Researcher: The target is an exosome protein from unclassified Candidatus Bathyarchaeota, possibly a single domain of it: MHEEKLIKTAEITVFAHATEDEEKVKQAIKRIAPYEHSFEEQRLSGHYEDPITLLKSKISKKKEASDLLSNIISKLSSLDRQTLLDELPNRVDPQGNLFLRLDKQKAFNGKITLHENDPIRIKFKFQLPHKADPSLTIREYIVNLEEDET

The starting nanobody, numbered sequentially along its chain, is: QVQLQESGGGLVQAGGSLRVSCAASGRGFSQYNVAWFRQAPGKEREFLAAMRLSGKTDYGDSVRGRFTISRDYAKNSVDLQLDGLRPEDTAVYYCAAGRAKKDVRRPENIVYWGQGTQVTVSS

The predicted pose of the binder on its target:
Amino acid sequence: MHEEKLIKTAEITVFAHATEDEEKVKQAIKRIAPYEHSFEEQRLSGHYEDPITLLKSKISKKKEASDLLSNIISKLSSLDRQTLLDELPNRVDPQGNLFLRLDKQKAFNGKITLHENDPIRIKFKFQLPHKADPSLTIREYIVNLEEDET
Amino acid sequence: QVQLQESGGGLVQAGGSLRVSCAASGRGFSQYNVAWFRQAPGKEREFLAAMRLSGKTDYGDSVRGRFTISRDYAKNSVDLQLDGLRPEDTAVYYCAAGRAKKDVRRPENIVYWGQGTQVTVSS
């Protein structure tokens, strides 16, 4: 697979709720991102004092961040890929960050599906050419990944 | 499948302006580079303008500075603004789409063609 190295980093963020096994949540992340993770954990107080843990992992190697996006795109259904492309203006910020939200529950089985509620959130930081439109540039990047698949 | 339909052609006086539009229907139009071509009777199809998914544009030498391509992803549309029209611009104008990695300035790389719209420029 040929890739342009426009992606600098990726950051994965997910909540582990009081009723969830924190190690299973970490395992779901490792199934979609099979790299070494150094999870940062932040204990939060939920409603009625239920503990909630914010789990965060940063992928600092460009190849791993690029491979992660490639893997996600290759495993999304055609319907989810089209939804992502249709919604790109809402998922890309002016700084060149792409935000994806994936189904946490299906990730336990290695299945990659777009989902809005209680997601695994992944932020991809792109390094874009000077004056490039972030949304349009990221669109071309994603479509090129799809065209590299056979 | 993507279907392309041009509109906005017509008769215009030399020196005038016209805007031709291309509406896409079907799934996946947002994944293609787009281009405009034209063909006059007895001539080969001529490249006019292209826009890549990144927003990068390219123009044929005969129309550079006079024609402007634009695209609206929300409306699934592609427009070509025709300014400074001359009688030799008289032709059928075609909307075209090709895959992201293909050079859409070349007609053999086009996957979808529109039916065309006639532009006639009078003296």

Modeller: Every structure and outcome here is a computed prediction, with no binding measurements behind it.

Researcher: What does K101R, in the binder's CDR3, do?

Modeller: It is predicted to impair binding. Lys101 rests against target Asn144, hydrogen-bonds through the backbone to Glu147 and forms a salt bridge with Asp148. Arginine keeps the charge, so its broader tip may be the difficulty, but the variant has no reliable pose to show this.

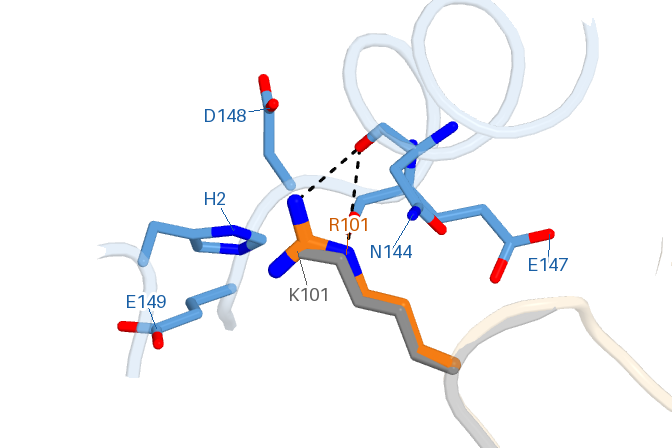
K101R near target Asn144, Glu147 and Asp148, with the old side chain gray, the new one orange and target residues blue. In every panel, a dashed line is a polar contact in that particular model; the discussion ignores those that don't recur across predictions.

Researcher: And S54R, in CDR2?

Modeller: Computed binding goes down. Ser54 lies against target Glu140. Arginine could in principle pair with that acid, but the variant cannot be placed with confidence. Perhaps the site has little room for a long side chain.

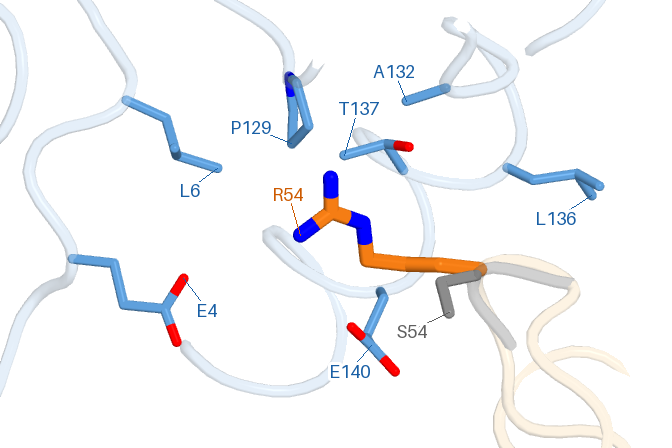
S54R laid onto the earlier design's pose, near target Leu136, Thr137 and Glu140.

Researcher: What about L53G, next door?

Modeller: The modelled interaction gets weaker. Leu53 covers target Glu140 and Val143, about a helical turn apart. The new geometry is uncertain, but glycine has no side chain to cover that surface and may also loosen the loop.

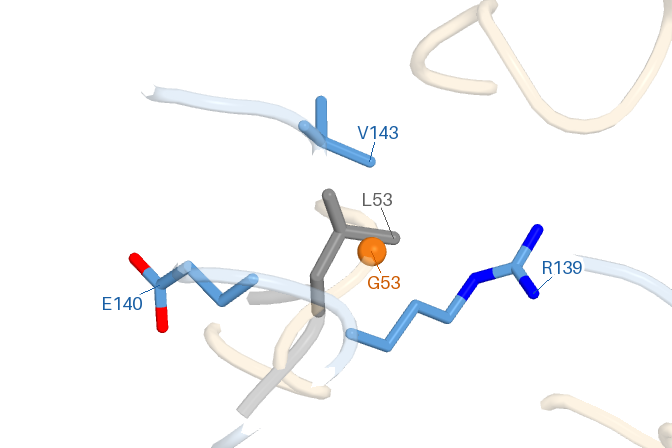
L53G beside target Arg139, Glu140 and Val143.

Researcher: How does L53M fare?

Modeller: It is also predicted to impair binding, and yields no dependable pose. Methionine is hydrophobic but unbranched and more flexible, so leucine's shape may matter against target Glu140 and Val143.

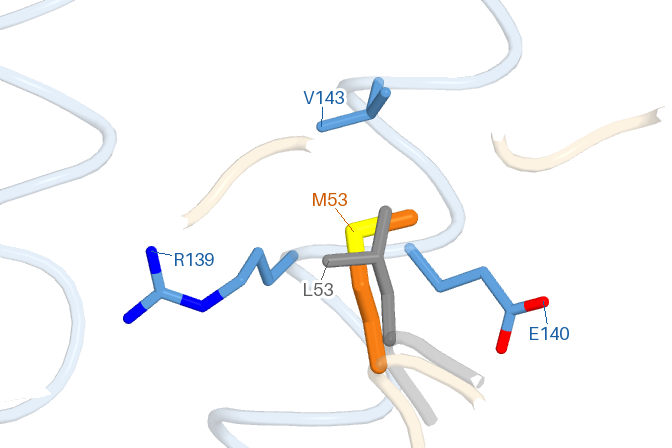
L53M beside target Arg139, Glu140 and Val143.

Researcher: What happens with S54E?

Modeller: Computed binding goes down. Where the glutamate sits is unresolved, but it replaces a small neutral residue touching target Glu140. Charge repulsion is plausible, and since arginine also loses here, size may contribute.

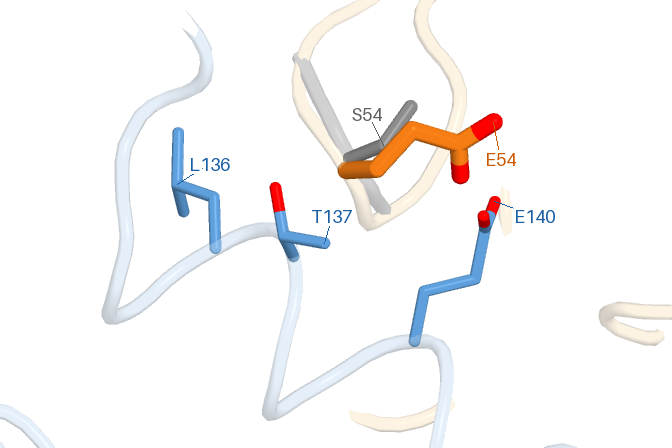
S54E laid onto the earlier design's pose, near target Leu136, Thr137 and Glu140.

Researcher: What does S30G do in CDR1?

Modeller: The modelled interaction gets stronger, and this variant becomes the template, the design on which further swaps are made. Ser30's hydrogen bond to target Gln82 gives way to a backbone hydrogen bond from Gly30 to target Arg139, which binder Leu53 now touches too. Glycine's small size and backbone freedom probably let the loop settle differently.

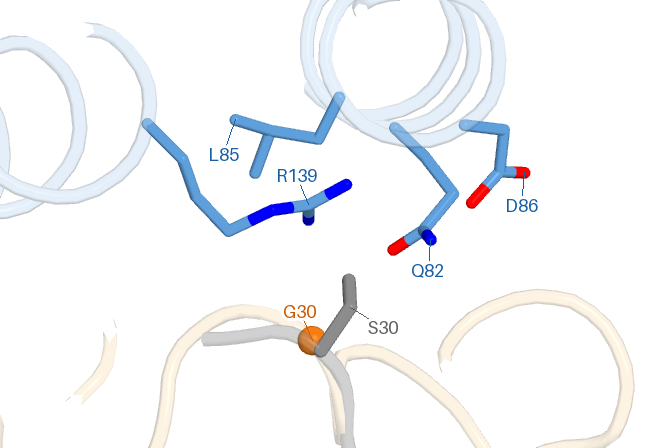
S30G among target Gln82, Leu85, Asp86 and Arg139.

Researcher: And G28S, in the same loop?

Modeller: Computed binding goes up, so the swap joins S30G in the template. Gly28 had a backbone hydrogen bond to target Gln82, which Ser28 only grazes. However, binder Arg27 gains a backbone hydrogen bond to Gln82 and a salt bridge with target Asp86, and binder Gln31 hydrogen-bonds to Gln82. Binder Leu53 loses its contact with target Arg139. The benefit seems indirect, with serine favoring a loop shape that presents its neighbors better.

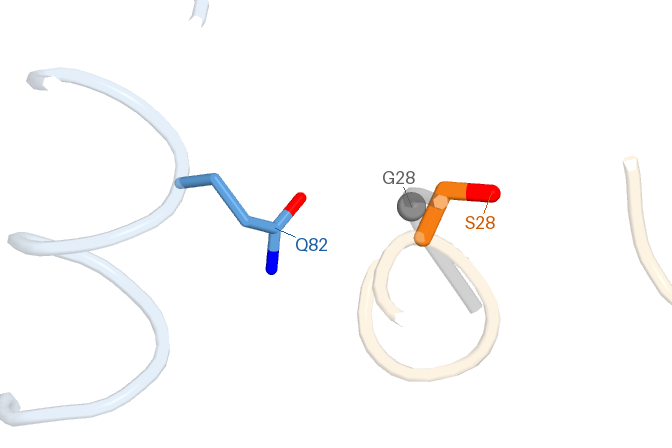
G28S next to target Gln82.

Researcher: What about G55L, in CDR2?

Modeller: The modelled interaction gets much weaker. Gly55 just brushes target Leu136. A leucine might seem a natural partner for that hydrophobic residue, but no trustworthy pose emerges. The loop may need glycine's backbone angles, or may lack space.

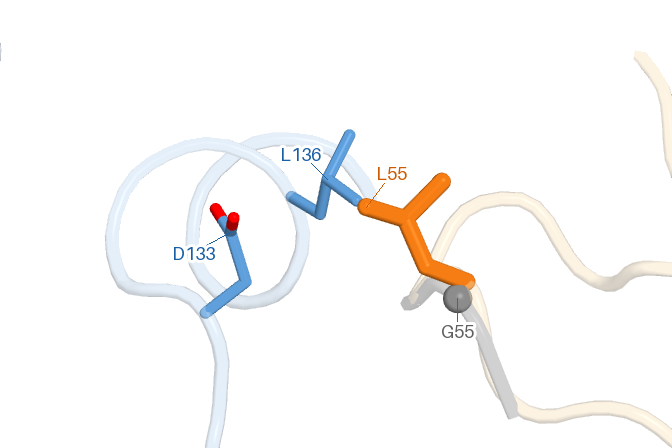
G55L laid onto the earlier design's pose, near target Asp133 and Leu136.

Researcher: How does G30V compare with the template?

Modeller: Computed binding goes down sharply. The backbone hydrogen bond to target Arg139 disappears, and Val30 makes only glancing contact with target Gln82, Leu85, Asp86 and Arg139. Serine lacked that bond too, suggesting that a side chain here hinders the backbone's approach.

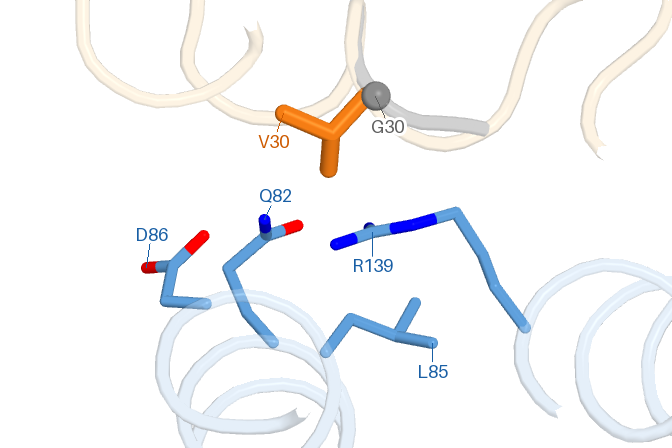
G30V among target Gln82, Leu85, Asp86 and Arg139.

Researcher: Back in CDR3, what does K101S do?

Modeller: It is predicted to impair binding severely. In the template, Lys101 lies along target Asn144 and Glu147 and pairs with Asp148. The variant's placement is uncertain, but serine has neither that reach nor the charge. Taken with K101R, this suggests that lysine's shape matters along with its charge.

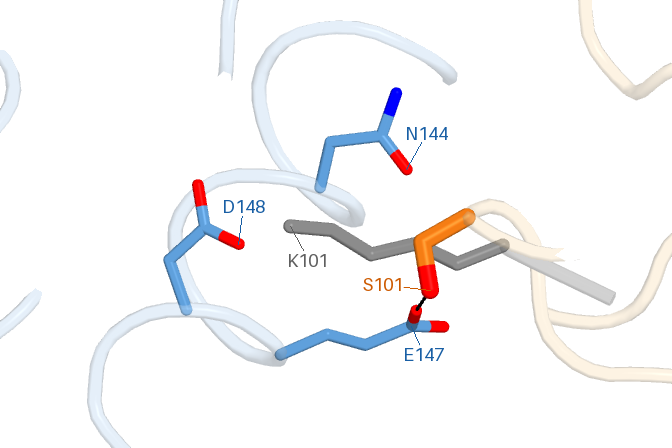
K101S near target Asn144, Glu147 and Asp148.

Researcher: And S54E, now on the template with the altered CDR1?

Modeller: The modelled interaction gets far weaker, again without a settled pose. The template's Ser54 still sits against target Glu140, so the likely conflict between two acids remains.

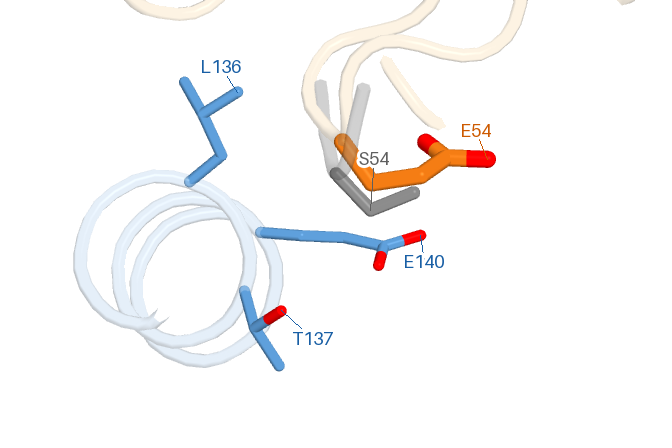
S54E near target Leu136, Thr137 and Glu140.

Researcher: What comes of L53R?

Modeller: Computed binding goes down steeply. Leu53 touches the acidic target Glu140, but also the nonpolar Val143. Arginine's contacts cannot be assigned reliably; I infer that this spot favors compact hydrophobic packing over a long, charged side chain.

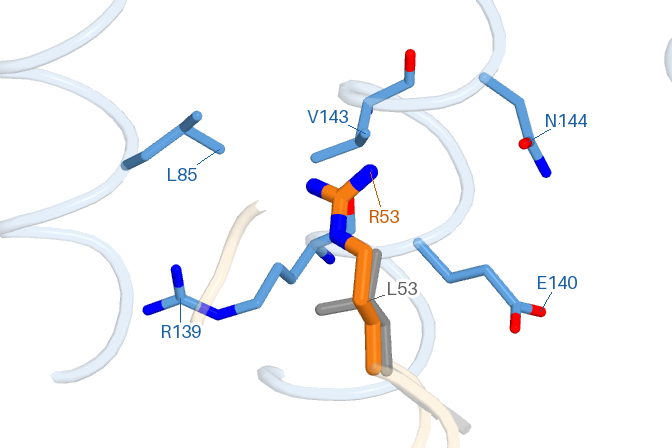
L53R laid onto the earlier design's pose, near target Arg139, Glu140 and Val143.

Researcher: And L53I?

Modeller: That swap is predicted to impair binding. Ile53 keeps contact with target Glu140 and Val143 and adds Arg139, while binder Ser54 gains hydrogen bonding to Glu140. But target Arg139 loses both its backbone hydrogen bond with binder Gly30 and its packing with framework Tyr73. Branching nearer the backbone may shift the fit, costing more than it gains.

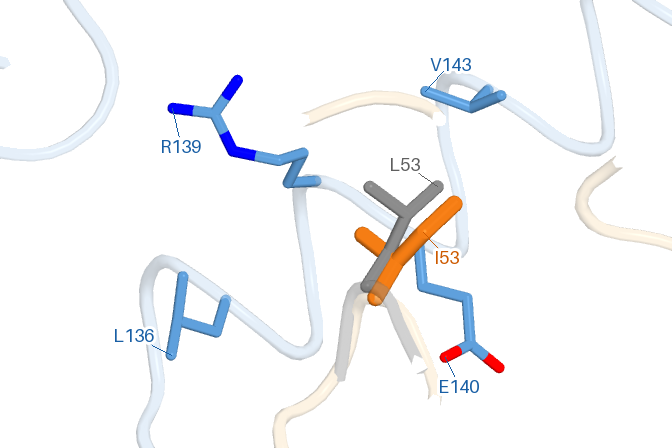
L53I beside target Leu136, Arg139, Glu140 and Val143.

Researcher: What does R27K do in CDR1?

Modeller: The modelled interaction gets weaker. Lysine retains Arg27's packing and backbone hydrogen bond with target Gln82, but loses the hydrogen bond to Thr83 and the salt bridge with Asp86. Arginine's longer reach and broad guanidinium group probably span those target residues in a way lysine's amine cannot.

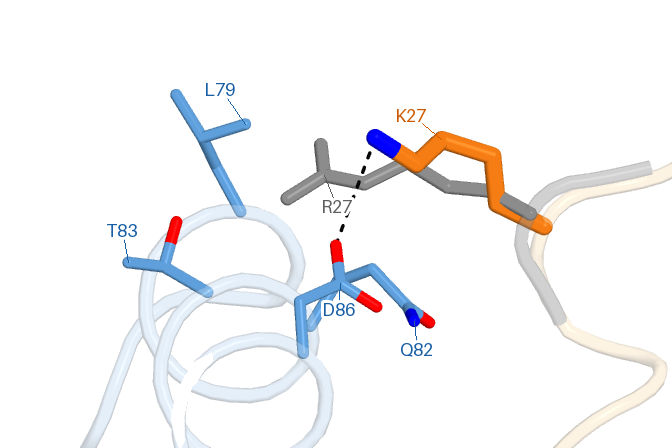
R27K near target Leu79, Gln82, Thr83 and Asp86.

Researcher: How about S54D?

Modeller: Computed binding goes down a long way, and the bound arrangement is unclear. Aspartate is shorter than glutamate, but would still put a negative charge where Ser54 meets target Glu140. Every replacement tried here is both larger than serine and charged, so the two effects cannot be separated.

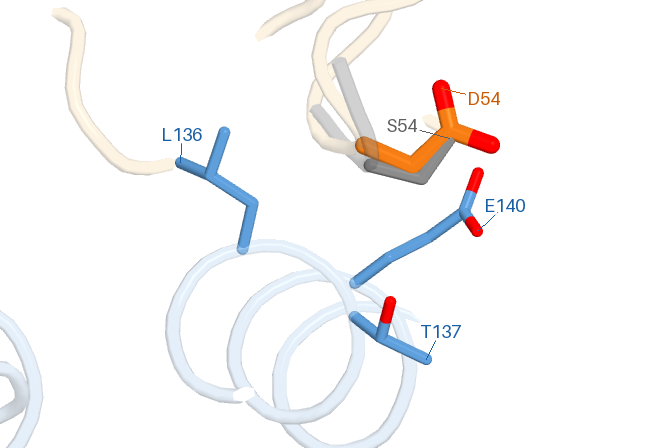
S54D near target Leu136, Thr137 and Glu140.

Researcher: And Q31R, in CDR1?

Modeller: It is predicted to improve binding greatly, and enters the template. Arg31 preserves glutamine's hydrogen bond to target Gln82 and its packing against Leu85 and Val143, then adds packing and a salt bridge with target Glu146. Its long stem apparently does glutamine's job while its charged tip reaches a further acid.

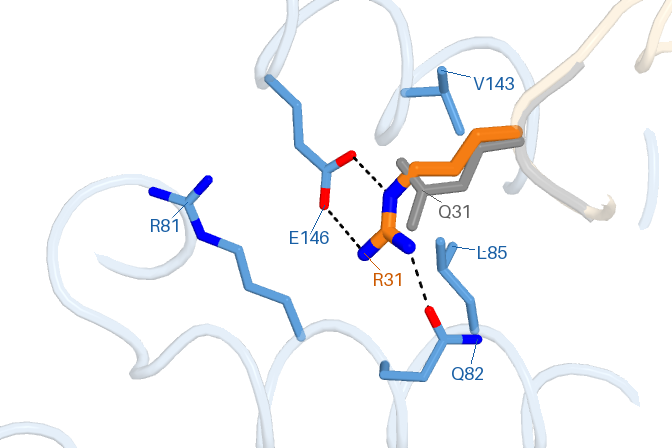
Q31R among target Gln82, Leu85, Val143 and Glu146.

Researcher: Which design is best overall?

Modeller: S30G+G28S+Q31R, whose modelled interaction is far stronger than the starting design's and whose interface is confidently predicted: QVQLQESGGGLVQAGGSLRVSCAASGRSFGRYNVAWFRQAPGKEREFLAAMRLSGKTDYGDSVRGRFTISRDYAKNSVDLQLDGLRPEDTAVYYCAAGRAKKDVRRPENIVYWGQGTQVTVSS

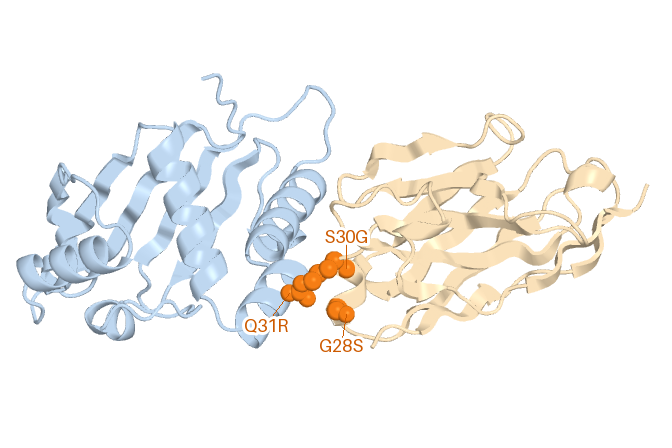
The whole final complex, with the target pale blue, the binder pale orange and side chains that differ from the start as orange spheres.

Researcher: What does this target want from a binder?

Modeller: The predictions favor well-placed positive side chains facing its acidic helical surface: binder Arg27, Arg31, Arg52 and Lys101 pair with target Asp86, Glu146, Glu140 and Asp148, respectively. Charge alone seems insufficient, since position 27 prefers arginine and position 101 prefers lysine.

In CDR1 they favor Gly30, for its backbone bond to target Arg139, and Ser28, apparently for loop shape. In CDR2 they favor leucine at 53 against target Val143, a small neutral serine at 54 and glycine at 55. Binder Arg52, Tyr73, Arg99 and Ala100 also carry contacts, though no swap tests them.

They disfavor serine or valine at 30, a short neutral residue at 101, leucine at 55, charged residues at 54, and even close relatives of leucine at 53.